Q: What is the target, and where does the binder sit?

A: It is molybdopterin converting factor subunit 1 from Alicyclobacillus. The site is an exposed strand edge with neighbouring helices and loops. A 73-residue minibinder pairs its first strand with that edge and lays its second helix alongside.

Q: The target sequence is: MQLRIALFANLREHFQTRELTLTVPNGTTVAQLLPILCEEYPEAKPSLEKVMVAVNQVLVPAQTVLQETDEIALLPPVGGGSPGLEENTRLRISPVPLVVEDAYRELEDVNHGGTVLFVGTVREWTRDRQTLYLSYEAYDPMALSQMHQIQQDVERQFPGITTLQWHRIGKLTPLDIAVICGASSPHRKQAFEAASLLIERLKKEVAIWKKEVYVDGDSVWQANAQSTDVDKI

The starting binder is: MEDVADDEDAPTPEEVLELRREYSGLEFLMALADKYSLEAVHLIEYPDRAIVRFKRRGRWYVLDLNANTIRRL

Here is the predicted structure of the unmutated complex.
């Protein structure tokens, strides 16, 4: 059977393509796929050793049997997610600039006592290196599904709360808005707790990666996982 | 933007500093919101500073946490 395999982040650069086509025996499992790829692309073996495999937008067990119709993606290490994506304006992966006022208006509710937004911008300095730009990449269907799972979990934990998760993708320069997470609640304390939980889980779990390009010409792909600097306020 | 020196509805920089001695991080934002009955709070993280935009009694203010300044929009 012939499989089509989507590539993301540093994997796309290593293979110099967005997609691979691979012929494998019928009944090939996820566990068997990576050895076959390492044989076909021996120079990529170090990049493939820590790769996760998504099938139809979910991380799956290694024994999962692949089918020719499956949507297969190789991902650098990220958190897990569940399928269940629905149309939802409070979840967004955006190639265009995010606007704080739009996010506030989306959350605003006349019956809620407070609205909280956390807005993350692109850092100019990471330790001793000056950032020239960031390039964010997402696996959009999986990222939106993971954001939906986070939304459901948080809204269940805080009944009556409305939440928002917007992330920018593409090329960003310092001071550009990368992410907006927020909540609107009848209870102000819950809005703060929910907004903090949203941005923490989004950065830790969602299939979004960043390539940081420095002024000195060096660059690094990283997972999106980082804590908010709220504790330093 | 205006200095809030004569705005009775705005916290003073001294009052903000007092809260920051007692609370930090998310707890500070929550304490600020509780003490002044804030209607909205936007934390905006910049590379070299953190900005809190907040709404009180229908008015927007900008608190620069690094400069410890408050301005009305």
């Amino acid at each position: 059977m012939q499989l089509r395999i989507a590539l993301f982040a540093n994997l796309r650069e290593h293979f110099q393509t967005r997609e691979l086509t691979l012929t494998v025996p019928n009944g090939t499992t996820v566990a068997q796929l990576l050895p076959i790829l390492c044989e076909e692309y021996p120079e990529a073996k170090p990049s493939l050793e820590k790769v996760m495999v998504a099938v139809n937008q979910v991380l799956v067990p290694a024994q999962t049997v692949l089918q020719e119709t499956d949507e297969i993606a190789l991902l650098p290490p990220v958190g897990g997610g569940s399928p269940g994506l629905e149309e939802n304006t409070r979840l967004r992966i955006s190639p265009v600039p995010l606007v704080v006022e739009d996010a506030y208006r989306e959350l605003e509710d006349v019956n809620h006592g407070g609205t909280v937004l956390f807005v993350g911008t692109v850092r100019e300095w990471t330790r001793d290196r000056q950032t020239l730009y960031l390039s964010y990449e997402a696996y959009d269907p999986m990222a939106l599904s993971q954001m939906h799972q986070i939304q459901q979990d948080v809204e269940r934990q805080f009944p009556g709360i409305t939440t928002l998760q917007w992330h920018r993708i593409g090329k960003l320069t310092p001071l550009d808005i990368a992410v907006i997470c927020g909540a609107s609640s009848p209870h102000r304390k819950q809005a703060f707790e929910a907004a903090s939980l949203l941005i923490e889980r989004l950065k830790k779990e969602v299939a979004i990666w960043k390539k940081e390009v420095y002024v000195d010409g060096d660059s690094v792909w990283q997972a999106n996982a980082q804590s908010t600097d709220v504790d330093k306020i | 933007m205006e200095d809030v020196a004569d705005d009775e509805d705005a916290p003073t920089p001294e009052e903000v500093l007092e809260l920051r001695r007692e609370y930090s991080g998310l707890e500070f934002l929550m304490a600020l919101a509780d003490k002044y009955s804030l209607e909205a709070v936007h934390l905006i993280e910049y590379p070299d500073r953190a900005i809190v935009r907040f709404k009180r009694r229908g008015r927007w203010y900008v608190l620069d946490l690094n400069a410890n300044t408050i301005r009305r929009l």

How are its mutants judged?

A: Structures and binding changes alike are computed, not measured, and reflect how a structure prediction model rates each interface. Each mutant is built on, and compared with, the best design so far.

Q: What comes of changing the binder's serine 24 to threonine?

A: Predicted binding is about the same, so the starting design stays. Either side chain at this loop position only grazes the target's Ile233. Binder Leu26 gains a contact with target Val230, to no evident benefit.

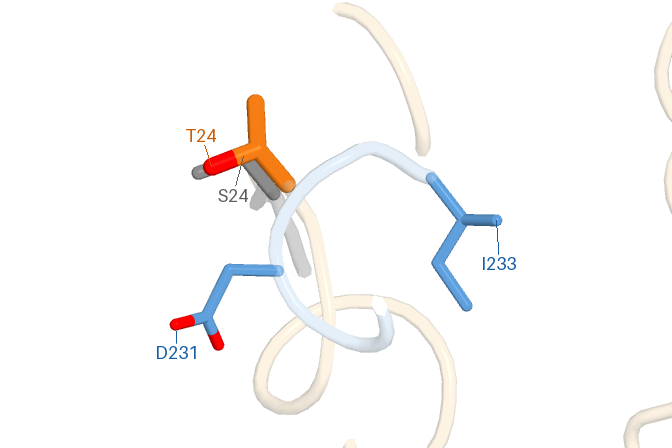
Serine 24 to threonine, with the old side chain gray, the new one orange, and target Asp231 and Ile233 blue. The close-ups each come from a single predicted structure, whose polar contacts are dashed; the text counts only contacts that most of the models share.

Q: And glycine 25 to alanine, together with alanine 33 to arginine?

A: This mutant is predicted to bind far more weakly, and cannot be placed reliably on the target. Gly25, in a loop, lies lightly against target Val230, Asp231 and Ile233. Ala33, in the second helix, nestles against target Arg188 and Phe192. An arginine there might crowd the site and repel Arg188, but either substitution could be responsible.

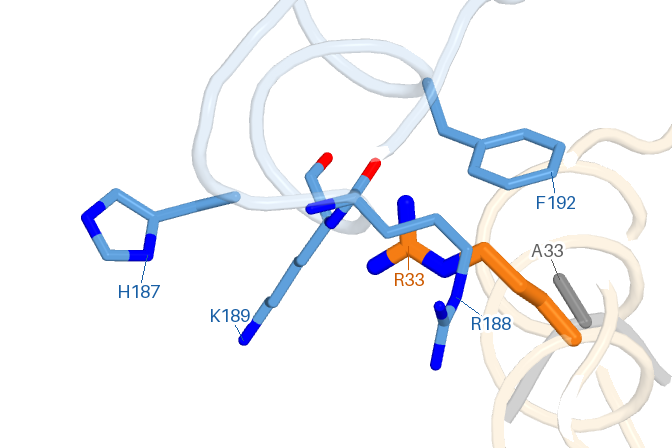
Alanine 33 to arginine, overlaid on the earlier design's pose, near target Arg188, Lys189 and Phe192.

Q: What about leucine 26 to proline?

A: The prediction is for much weaker binding. Leu26, in the second helix, rests on the target's Phe192, while the mutant has no dependable bound arrangement. Proline shortens the hydrophobic side chain and constrains the backbone, and either effect may matter.

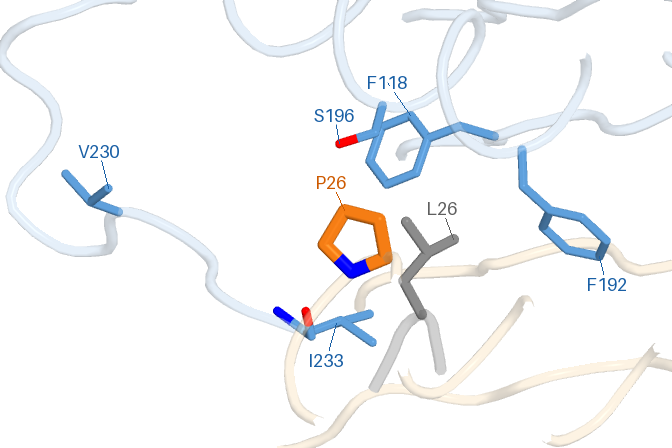
Leucine 26 to proline, near target Phe118, Phe192 and Val230.

Q: How does methionine 30 to glutamine fare?

A: It is predicted to bind far more weakly. Met30 extends from the same helix to the target's Lys189 and Phe192; with glutamine, the binder's placement becomes uncertain. The side chains are similar in length, which suggests that a polar amide is a poor partner for the aromatic ring and the lysine's hydrocarbon stem.

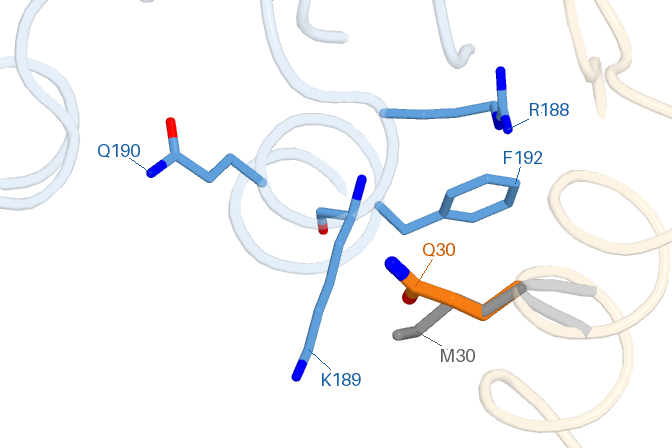
Methionine 30 to glutamine, overlaid on the earlier design's pose, beside target Lys189 and Phe192.

Q: What does alanine 50 to tyrosine do?

A: The mutant is predicted to bind more tightly and becomes the best design so far. Ala50, on the second strand, scarcely reaches the target's Ile233, whereas tyrosine settles against it. The larger ring probably covers hydrophobic surface that a methyl group leaves open. Binder Leu26 also picks up target Val230.

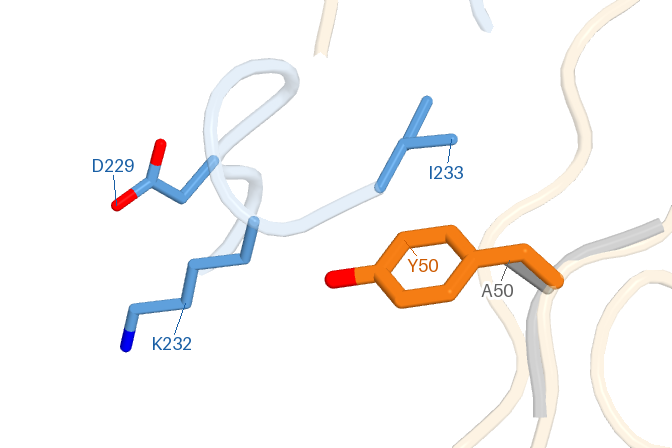
Alanine 50 to tyrosine, with target Asp229, Lys232 and Ile233.

Q: With Tyr50 in place, what about glutamate 45 to leucine?

A: Predicted binding is much weaker, so glutamate stays. Both residues, on the first strand, make backbone hydrogen bonds to target Val119 and Thr121 and touch Thr228. Binder Tyr50 gains target Asp229, and binder Leu26 loses target Val230. These small shifts do not explain so large a drop, though leucine may be ill suited to the polar surroundings.

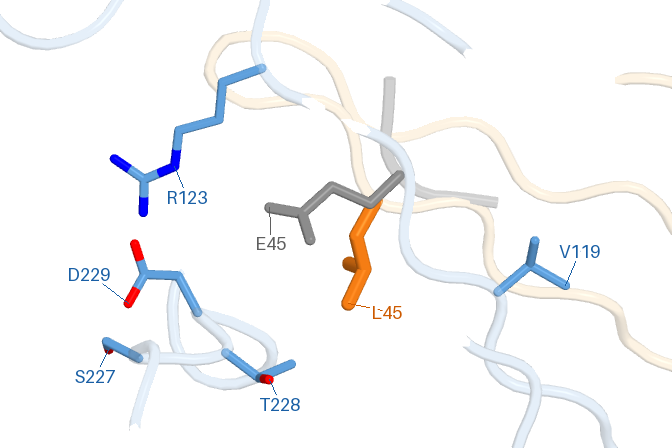
Glutamate 45 to leucine, among target Val119, Arg123, Thr228 and Asp229.

Q: And leucine 29 to serine?

A: That mutant is expected to bind far more weakly. From the second helix, Leu29 spans the target's Phe192 and Ile233, and with serine no convincing complex emerges. A small polar side chain probably leaves a gap between those hydrophobic groups.

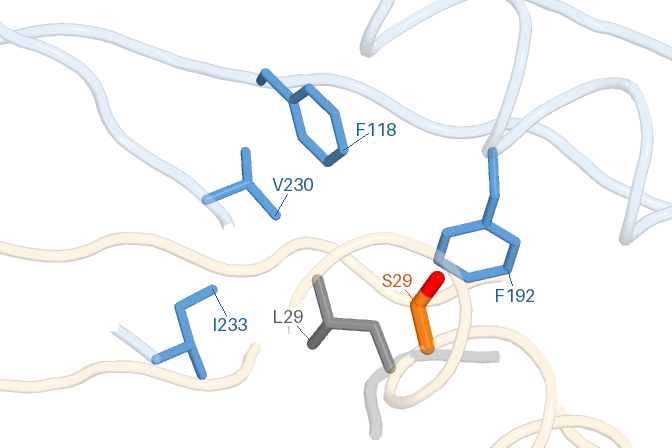
Leucine 29 to serine, overlaid on the earlier design's pose, near target Phe118, Phe192 and Ile233.

Q: What follows from leucine 26 to phenylalanine?

A: It is predicted to bind more weakly, and leucine is retained. Leucine touches target Phe192 and Val230; the ring keeps Val230 but trades Phe192 for Ser196. Binder Leu29 and Leu43 also lose target Ile233 and Val230, respectively, suggesting that the added bulk disturbs its neighbours.

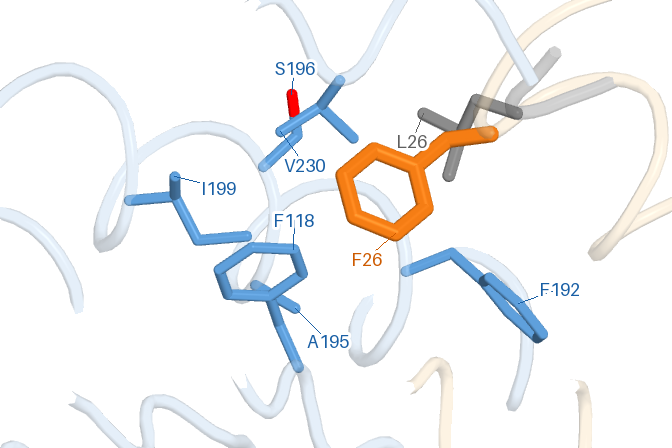
Leucine 26 to phenylalanine, with target Phe192, Ser196 and Val230.

Q: Suppose glutamate 45 to leucine is paired with arginine 53 to tyrosine?

A: The pair is predicted to bind far more weakly. Leu45 loses the backbone pairing with target Thr121, though another hydrogen bond to it remains, and leans on Asp229 instead of Thr228. On the second strand, Arg53 forms a salt bridge with target Glu101, while uncharged tyrosine finds no lasting partner. Binder Leu26 and Pro47 also lose target Val230 and Leu175, respectively. Since Leu45 alone is already costly, the salt bridge's worth is unclear.

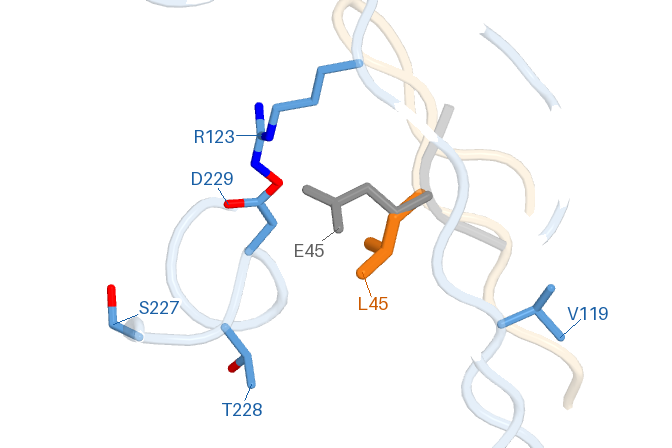
Glutamate 45 to leucine in the double mutant, near target Val119, Thr228 and Asp229.

Q: How about serine 37 to glutamate with leucine 43 to valine?

A: Tighter binding is predicted, and both are carried forward. Loop position 37 only brushes target Arg188 either way. On the first strand, Val43 keeps the backbone bonds to target Leu117 and Val119 and the contact with Phe118, but no longer reaches Val230 or Ile233. Binder Leu29 now meets target Phe118. Valine favors strands and may let the helix settle closer, although neither substitution is tested alone.

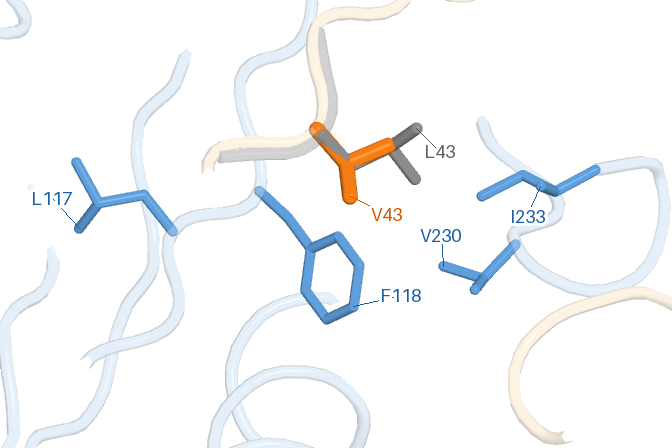
Leucine 43 to valine, with target Leu117, Phe118, Val230 and Ile233.

Q: What happens with valine 41 to isoleucine?

A: This one is predicted to bind more weakly, so valine remains. The strand residue keeps its backbone bonds to target Thr115 and Leu117 and its contact with Phe192. Isoleucine adds target Val116, but binder Leu26 loses target Val230. The space may be too snug for an extra methyl group.

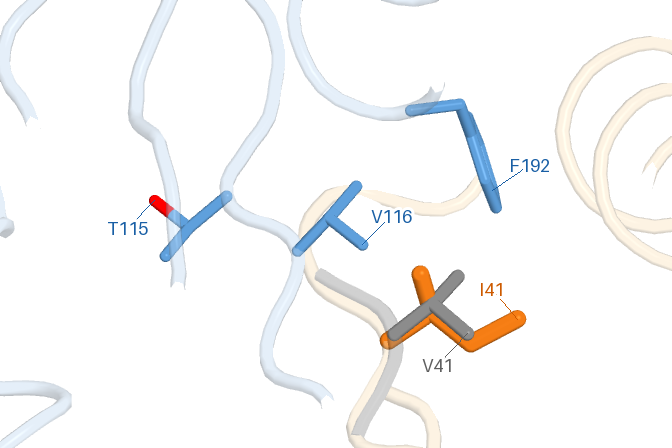
Valine 41 to isoleucine, beside target Thr115, Val116 and Phe192.

Q: And leucine 29 to isoleucine plus methionine 30 to isoleucine?

A: Together they give much weaker predicted binding. Both positions still touch target Phe192, but 29 loses target Phe118 and 30 loses target Lys189. Binder Leu26 also slips off target Val230. Isoleucine branches close to the backbone and may fit this helix face less well, though the blame cannot be divided.

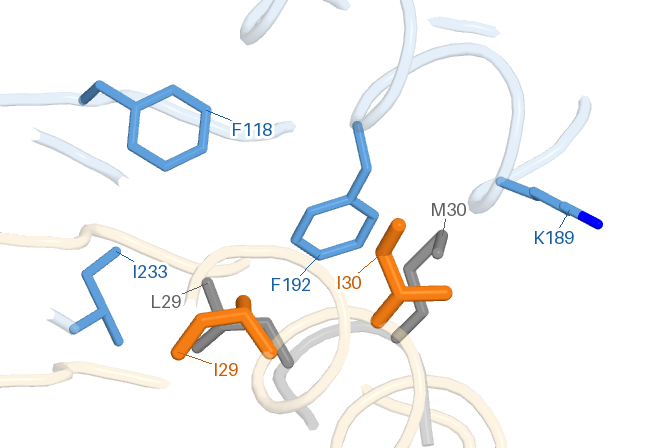
Leucine 29 and methionine 30 each to isoleucine, with target Phe118, Lys189, Phe192 and Ile233.

Q: What about histidine 42 to isoleucine?

A: The mutant is predicted to bind more tightly, making it the best design so far. Both residues reach from the first strand to target Val100, Tyr104 and Leu117. With the partners unchanged, the likely explanation is that a nonpolar, strand-favoring side chain suits this hydrophobic patch better than a polar imidazole.

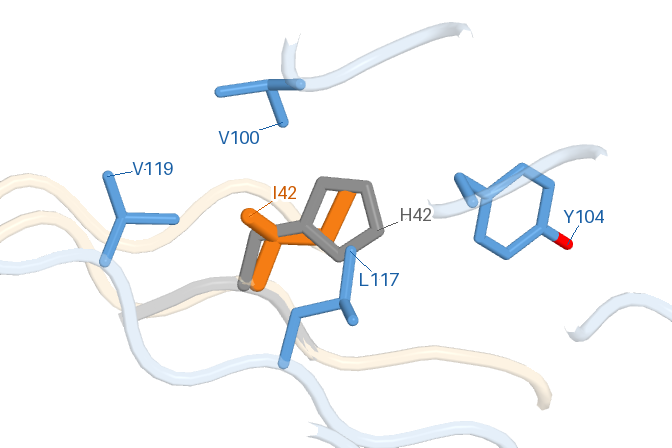
Histidine 42 to isoleucine, against target Val100, Tyr104 and Leu117.

Q: How do serine 24 to proline and proline 47 to glycine fare together?

A: Predicted binding is essentially unchanged, and neither is kept. Pro24 loses the faint touch on target Ile233. Pro47, also in a loop, lies against target Arg123, Glu124 and Leu175, whereas glycine merely skims Thr121 and Arg123. Binder Gly25 loses a backbone bond to target Ile233, and binder Leu29 loses target Phe118. Binder Tyr46 gains target Leu175, but the contacts do not clearly explain why the losses cost so little.

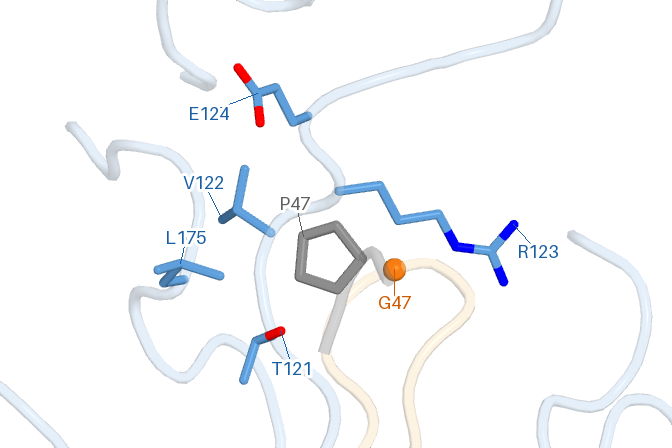
Proline 47 to glycine, near target Thr121, Arg123, Glu124 and Leu175.

Q: And methionine 30 to isoleucine with isoleucine 44 to tyrosine?

A: It is predicted to bind about as tightly, so the best design so far stands. Here Ile30 holds both target Lys189 and Phe192. On the first strand, Tyr44 keeps target Val119 and adds Val100. Isoleucine may be tolerable at 30, or the two substitutions may offset each other.

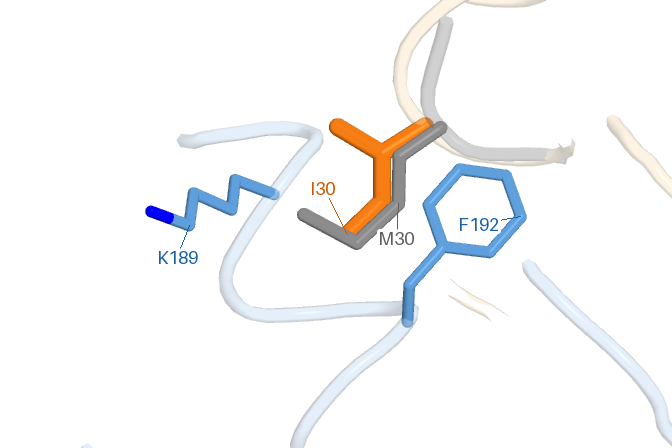
Methionine 30 to isoleucine, beside target Lys189 and Phe192.

Q: Which design is best overall?

A: The one combining alanine 50 to tyrosine, serine 37 to glutamate, leucine 43 to valine and histidine 42 to isoleucine. It is predicted to bind far more tightly than the start, with a confidently modelled interface.

Its sequence is: MEDVADDEDAPTPEEVLELRREYSGLEFLMALADKYELEAVIVIEYPDRYIVRFKRRGRWYVLDLNANTIRRL

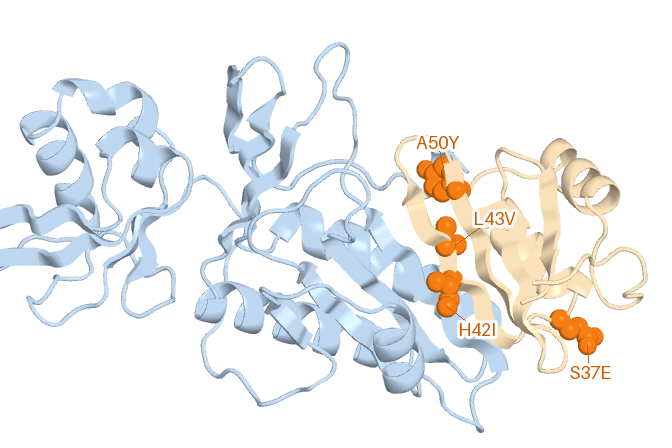
The final complex, with the target pale blue, the binder pale orange, and side chains that differ from the start as orange spheres.

Q: What does this target want from a binder?

A: The predictions favor a strand, binder residues 39 to 45, whose backbone pairs with target Thr115 through Thr121. Compact valines suit 41 and, alongside Glu37, 43. Isoleucine at 42 suits the hydrophobic patch around target Tyr104. Glutamate is preferred to leucine at 45, and in the final model it forms a salt bridge with target Arg123.

They also favor a hydrophobic helix face of Leu26, Leu29, Met30 and Ala33 over target Phe192, with binder Tyr50 covering target Ile233. Binder Asp34 and Arg53 add salt bridges to target Arg188 and Glu101, though neither is tested alone. The things to avoid are polar side chains at 29 or 30, proline at 26, and extra bulk at 26 or 41, where fit appears to matter as much as hydrophobicity.